The target is glutaredoxin 2 from Actinomycetes.

Target sequence: MKATLGITLIGRQGCHLCEEAQNILAGVIARFAAENPLIEYVIDDVDVDSDLELRDKYSDEVPVLLINGQQVAFLKFDADRIYSRLGDFAKN

Starting antibody Fv, numbered sequentially along each chain: VH: QVQLVQSGAEVKKPGASVKVSCKVSGYTFRRRLVHWVRQAPGKGLEWMGGFDPLEFKIIYAQKFQGRVTMTEDTSTDTAYMELSSLRSEDTAVYYCATRVPGSYGLWILDPWGQGTLVTVSS VL: QSVVTQPPSVSAAPGQKVTISCSGSSSNIGGSYVSWYQQLPGTAPKLLIYDDNQRPSGIPDRFSGSKSGTSATLGITGLQTGDEADYYCGTWDSSLGAYVFGGGTKLTVL

Here is the predicted structure of the unmutated complex.
Amino acid sequence: MKATLGITLIGRQGCHLCEEAQNILAGVIARFAAENPLIEYVIDDVDVDSDLELRDKYSDEVPVLLINGQQVAFLKFDADRIYSRLGDFAKN
Amino acid sequence: QVQLVQSGAEVKKPGASVKVSCKVSGYTFRRRLVHWVRQAPGKGLEWMGGFDPLEFKIIYAQKFQGRVTMTEDTSTDTAYMELSSLRSEDTAVYYCATRVPGSYGLWILDPWGQGTLVTVSS
Amino acid sequence: QSVVTQPPSVSAAPGQKVTISCSGSSSNIGGSYVSWYQQLPGTAPKLLIYDDNQRPSGIPDRFSGSKSGTSATLGITGLQTGDEADYYCGTWDSSLGAYVFGGGTKLTVL
């Protein structure tokens, strides 16, 4: 079947870096999806404070970006690097 | 609005399998993966499994591990739950539910499908 | 039996207030957000409360949620006969690696 990209942004309510990351990510996803219309996307926002395991693992690193469950960026997002990583995961 | 519409009621014999469908509609270009919850007659809700976006895979409640398979067909936006080796205690209403998009919590189930009664009798 | 417990039933008169408790542990209620679901007779569950105390759009403010330690509470004021339903709490349990529901509470309005 088609490739599926899981895109998960782990953040915290009231976090300015998380808002910036959301804006960057939204633009990158829009650009990537326009150029790759046959890919299916599962896009999720996750509150780092929603359970103990998330807090223990990510609380000091938010915002965190996972693609297909693998961490590819944290704190400060670079649009071109994220675009490139989406391409890497889409090849599989 | 996101809507979940499930397949109709089924009657099965012990030892058989059942596959319940859940069609998800009302999305734009991104989809939501579902969770499955069952409810035996007169009993409470029991989570069976669902999509974990952190691990990017379906996870199953330990009780059902090895008997349940949850899949999705992206071309039809339909999720499936298949339960094998059915027993009379598997008689229940089976619900699909989705995770609320853009929510703060990872495990919030809304909306729910209408439910599918599966009866296992000899 | 669920690792999260609820009273099996509660009752109160129309117009009154009722609370429904949900008791667990640090691996579930104490460490994870709690949701509440309403199940009217013959229907699918419906989300009432999420993230411990937040109401989704369309849920009246006479429904409220709170949490203290490992115990969560659903409050319902101004009871109406249409509130007769089963009520479930739900949360993630990190020790089990599973989502768990409380056993459910039947509310009778008399």

Every structure and effect described here is predicted, and none comes from a measurement.

Trial 1, heavy-chain G105F + light-chain S32D, is predicted to weaken binding greatly. The glycine only grazes target D47 and S50, and the serine rests against target D51. The variant cannot be placed reliably, but crowding from the ring and repulsion between acids are both plausible causes. The starting antibody remains the working design.

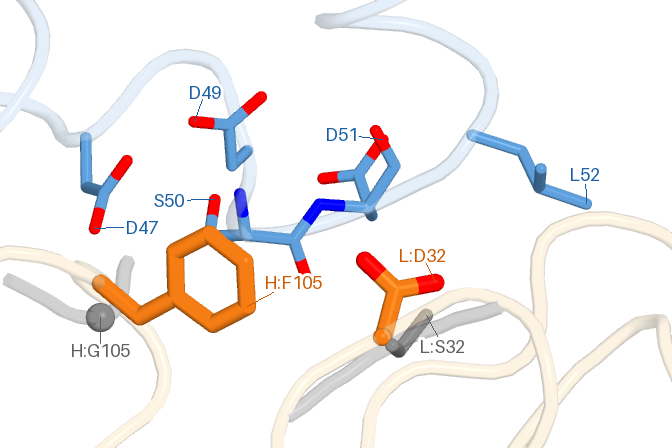
Heavy-chain G105F + light-chain S32D overlaid on the earlier pose near target D47 and D51, with old side chains gray, new ones orange and target residues blue. Each close-up shows one of several predicted models, with close polar atoms joined by dashes; the discussion ignores those that don't recur across predictions.

Trial 2, heavy-chain P53I + light-chain S32N, is computed to be favorable and becomes the working design. The isoleucine keeps proline's contact with target D44 but loses its backbone hydrogen bond to target T8. The asparagine trades packing against target D51 for a hydrogen bond to the target L52 backbone, while light-chain G31 loses its own bond there. The longer polar side chain may help, though neither edit is tested alone.

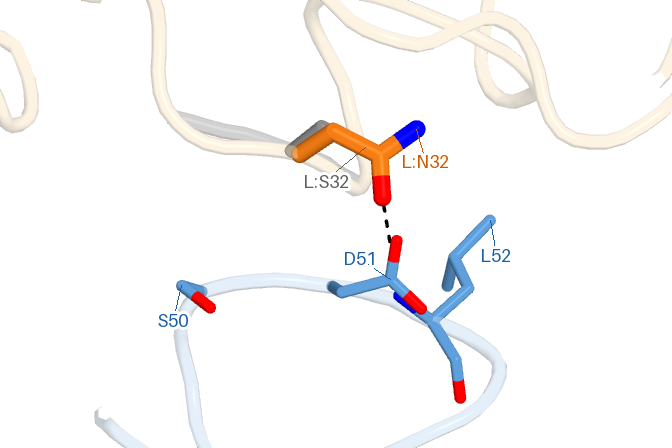
Light-chain S32N beside target S50, D51 and L52.

In trial 3, heavy-chain R31Y + heavy-chain F56L + light-chain Y33Q makes the antibody far less likely to bind, by the model. The arginine holds target Y41 and V42, the phenylalanine covers target G6, V42 and N68, and the light-chain tyrosine engages target D47, D49 and S50. With no dependable structure for the variant, the damage cannot be traced to one site.

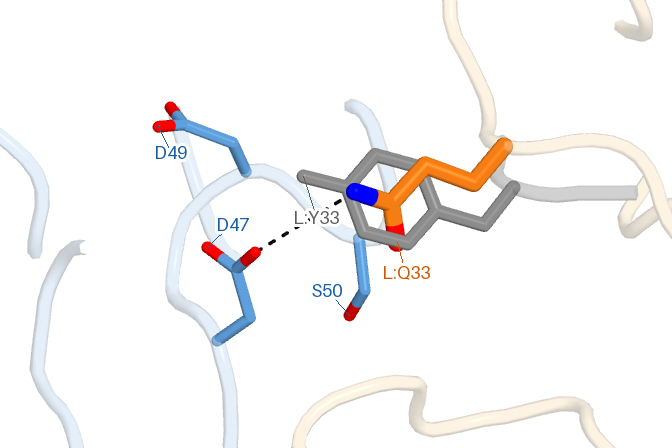
Light-chain Y33Q with target D47, D49 and S50.

Trial 4, heavy-chain R99N + Y104I, is expected to give a much weaker binder. The arginine forms a salt bridge with target D44 and a hydrogen bond to the target D45 backbone, while the tyrosine pairs its backbone with target D47. The new arrangement is uncertain, but a short, neutral asparagine cannot replace the salt bridge.

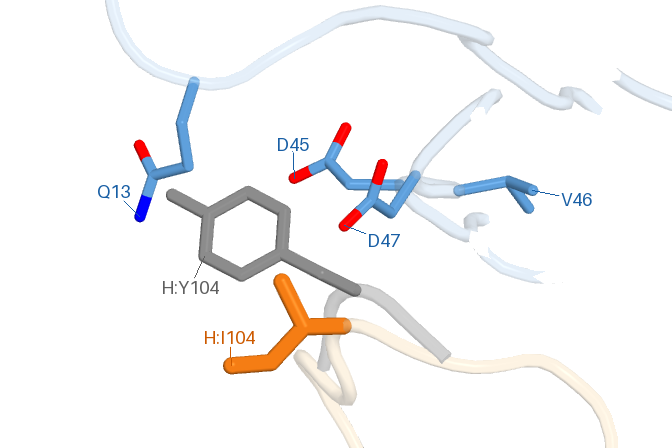
Heavy-chain Y104I near target D45, V46 and D47.

Trial 5, heavy-chain R32P + Y104K, is predicted to strengthen binding, and both edits are carried forward. Heavy-chain position 32 has no lasting target contact either way, and the lysine keeps the backbone bond to target D47. Light-chain S94 gains contact with target L52, while heavy-chain I53 leaves target D44 and heavy-chain R99 loses its bond to target D45. Positive charge may suit this acidic strand, but the contacts do not clearly explain the gain.

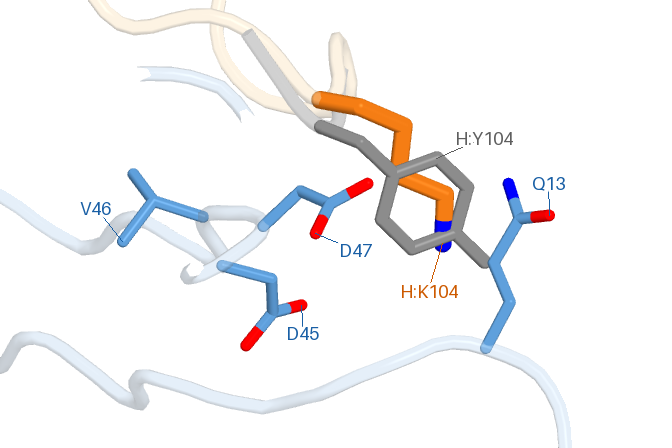
Heavy-chain Y104K alongside target D45, V46 and D47.

Light-chain N32F + S94L, trial 6, is computed to be unfavorable. The phenylalanine lies against target D51 and L52 without asparagine's hydrogen bond, and the leucine meets target E53 where serine met L52. Light-chain G31 also loses its bond to target R55. Hydrophobic side chains may be a poor match for this charged patch.

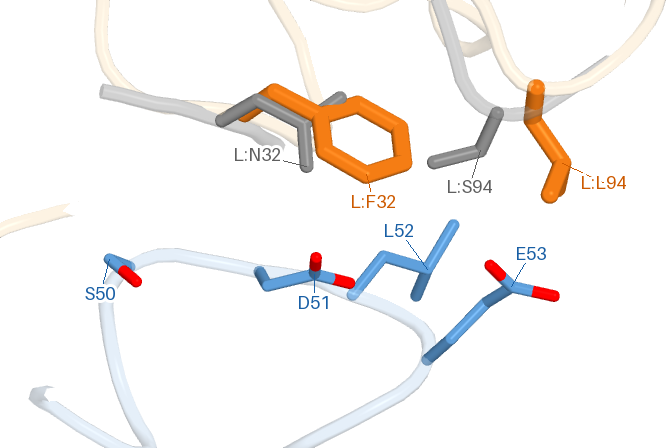
Light-chain N32F + S94L with target D51, L52 and E53.

Trial 7, heavy-chain V34T + heavy-chain W107Y + light-chain Y33S, leaves predicted binding about the same and is not kept. Heavy-chain position 34 makes no steady contact, and replacing the tryptophan removes a hydrogen bond to target D51. The serine gives up tyrosine's packing and its hydrogen bond to target D47, retaining the backbone bond to target S50. Gains elsewhere, including a salt bridge from heavy-chain R30 to target D45, may compensate.

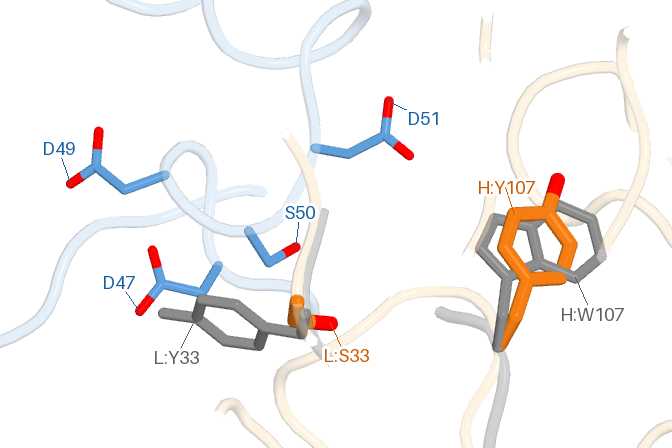
Light-chain Y33S + heavy-chain W107Y near target D47, S50 and D51.

Trial 8 restores starting residues with heavy-chain K104Y + light-chain N32S and is computed to be roughly neutral, so the working design stands. The tyrosine adds packing against target D45 and D47 and a hydrogen bond to target Q22. The serine exchanges the bond to target L52 for contact with target D51. These effects may offset each other.

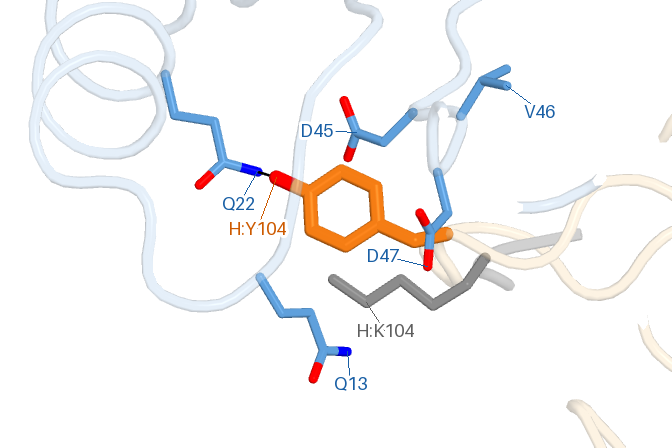
Heavy-chain K104Y with target Q22, D45 and D47.

With heavy-chain L33I + E55A, the trial 9 variant is about as likely to bind, by the model, and is not adopted. Isoleucine sits against target V42 just as leucine does, and neither the glutamate nor the alanine holds a steady target contact.

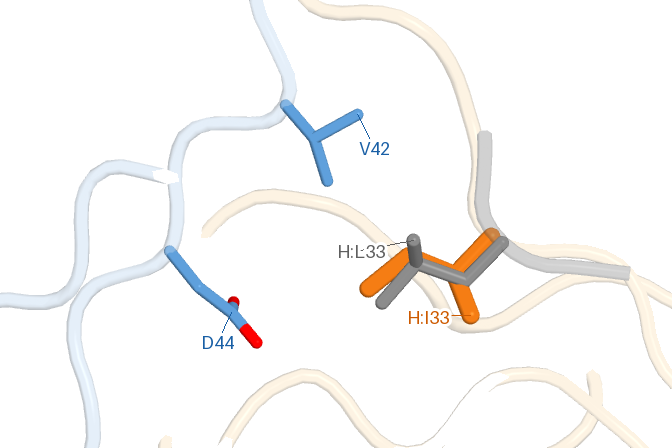
Heavy-chain L33I beside target V42 and D44.

Trial 10, heavy-chain G105S + light-chain Y33L, is predicted to weaken binding. The serine, like glycine, only brushes target S50. The leucine keeps the backbone bond and packing with target S50 but loses target D47 and D49. Since trial 7 tolerates losing those contacts, the cost may lie in leucine's hydrophobic branch or in giving up glycine's flexibility.

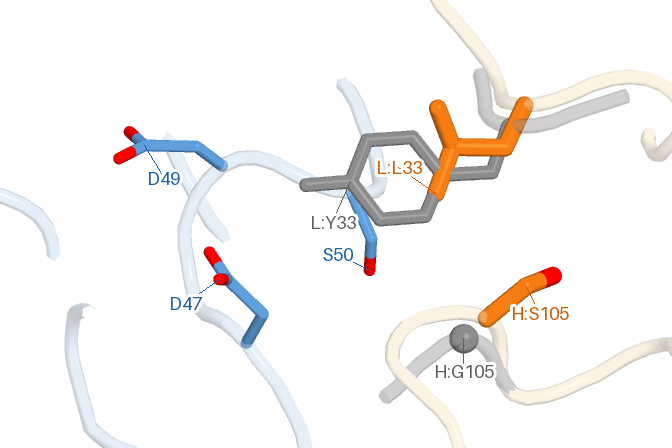
Light-chain Y33L + heavy-chain G105S near target D47, D49 and S50.

Heavy-chain R99P + G102D, trial 11, is computed to be strongly unfavorable. Proline removes the salt bridge to target D44, and aspartate adds negative charge where glycine skims that same acid. No trustworthy pose emerges, so repulsion and distortion of the heavy-chain CDR3 loop remain inferences.

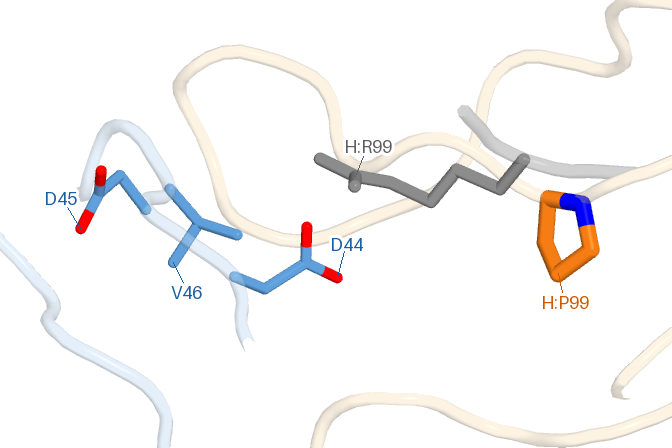
Heavy-chain R99P overlaid on the earlier pose beside target D44, D45 and V46.

Trial 12 combines heavy-chain I53F + F56Y + R99Y, and a far weaker binder is expected. The isoleucine touches target T8, the original phenylalanine lies over target G6 and N68, and the arginine pairs with target D44. The variant's placement is unresolved. Added bulk may contribute, but the feature shared with trials 4 and 11 is the missing arginine.

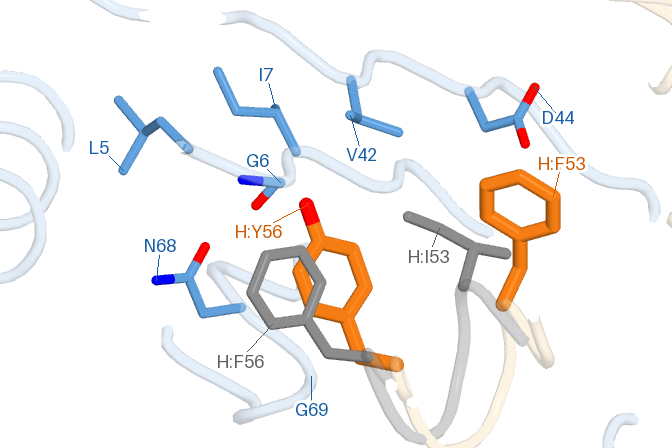
Heavy-chain I53F + F56Y overlaid on the earlier pose near target G6, V42, D44 and N68.

In trial 13, heavy-chain L33H + light-chain N32Y leaves the antibody less likely to bind, by the model. The histidine swaps leucine's hydrophobic contact with target V42 for a hydrogen bond to target D44, and heavy-chain R31 loses its backbone bond to target Y41. The tyrosine leans on target D51. As in trial 6, a ring here coincides with losing the light-chain hydrogen bonds to target L52 and R55, suggesting a shared cause.

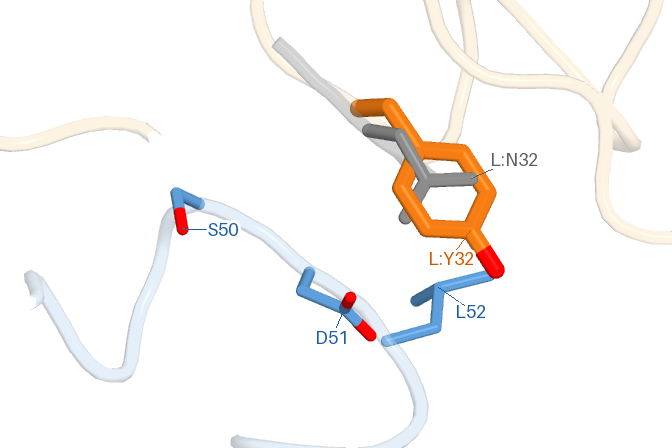
Light-chain N32Y with target S50, D51 and L52.

Trial 14, heavy-chain L54Y + heavy-chain G105S + light-chain N32G, is predicted to weaken binding sharply. The tyrosine extends leucine's contact with target L54 to target I10 and V46. However, the serine has no stable contact, the new glycine drops the bond to target L52, and light-chain Y33 loses its backbone bond to target S50. Extra packing apparently cannot make up for a looser hold on this loop.

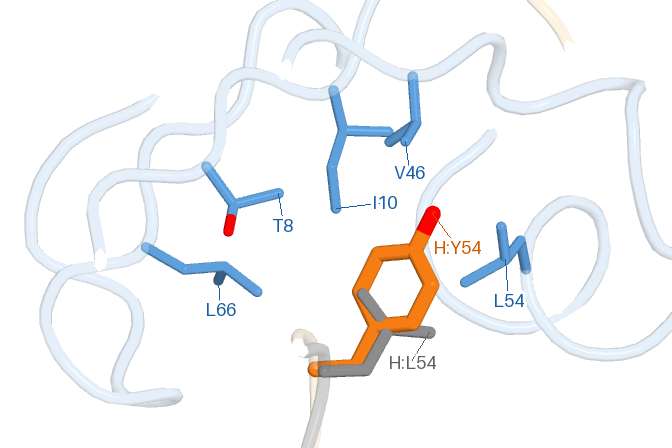
Heavy-chain L54Y among target I10, V46 and L54.

Heavy-chain G105K + light-chain S94G, trial 15, is computed to be highly unfavorable. The lysine scarcely reaches target D45, and neighboring heavy-chain K104 loses its backbone bond to target D47. The new glycine gives up serine's packing against target L52 and only skims target E53. A side chain at heavy-chain position 105 may disturb the loop even when its charge complements the target.

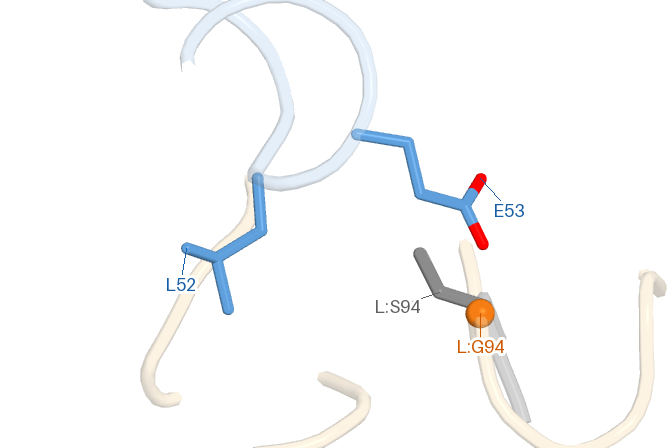
Light-chain S94G beside target L52 and E53.

Trial 16, heavy-chain P32R + heavy-chain V100N + light-chain Y33S, is expected to give a stronger binder and becomes the working design. Neither heavy-chain position steadily touches the target before or after, and the serine keeps only tyrosine's backbone bond to target S50. Heavy-chain K104 gains a salt bridge with target D45 and a backbone hydrogen bond to target S50, and heavy-chain I53 returns to target D44, although packing against target V46 and L52 is lost. The benefit seems indirect, perhaps from the loops resettling, and cannot be assigned to one edit.

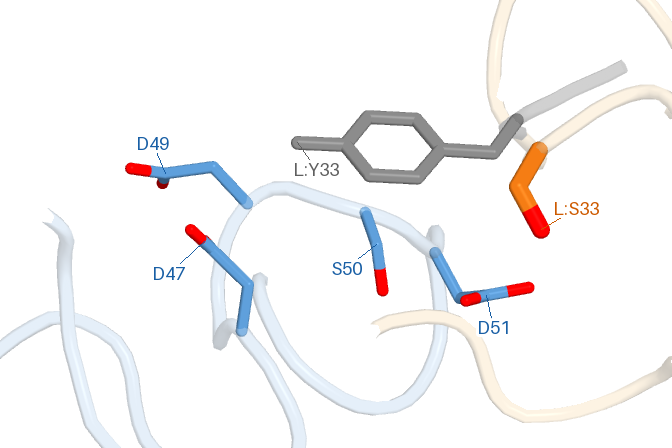
Light-chain Y33S near target D47, D49 and S50.

The trial 16 design is the best overall and is predicted to bind far more strongly than the start. It carries heavy-chain P53I + V100N + Y104K and light-chain S32N + Y33S.

Final sequence: VH: QVQLVQSGAEVKKPGASVKVSCKVSGYTFRRRLVHWVRQAPGKGLEWMGGFDILEFKIIYAQKFQGRVTMTEDTSTDTAYMELSSLRSEDTAVYYCATRNPGSKGLWILDPWGQGTLVTVSS VL: QSVVTQPPSVSAAPGQKVTISCSGSSSNIGGNSVSWYQQLPGTAPKLLIYDDNQRPSGIPDRFSGSKSGTSATLGITGLQTGDEADYYCGTWDSSLGAYVFGGGTKLTVL

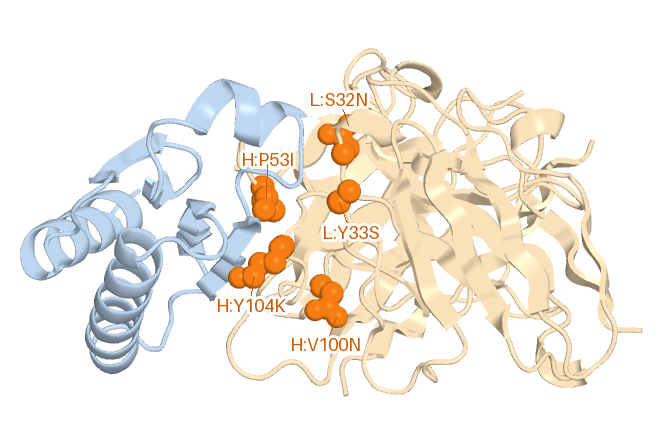
The final complex, with the target pale blue, the binder pale orange and side chains that differ from the start as orange spheres.

The predictions favor positive charge facing the target's acidic strand, with heavy-chain R99 at target D44 and heavy-chain K104 at target D45, although tyrosine also appears workable in place of that lysine. They favor hydrogen bonds along target S50 to R55, supplied by light-chain G31, a compact polar residue such as asparagine at light-chain position 32, and the backbone of light-chain position 33, where serine suffices. Hydrophobic packing comes from heavy-chain F29 against target Y41 and I43, leucine or isoleucine at heavy-chain position 33 against target V42, heavy-chain F56 over target G6, and heavy-chain L54 and L106 against target L54.

The predictions disfavor replacing heavy-chain R99 or G105, and placing an aromatic residue, aspartate or glycine at light-chain position 32. All of these patterns come from combined edits, so those that recur across trials deserve the most weight.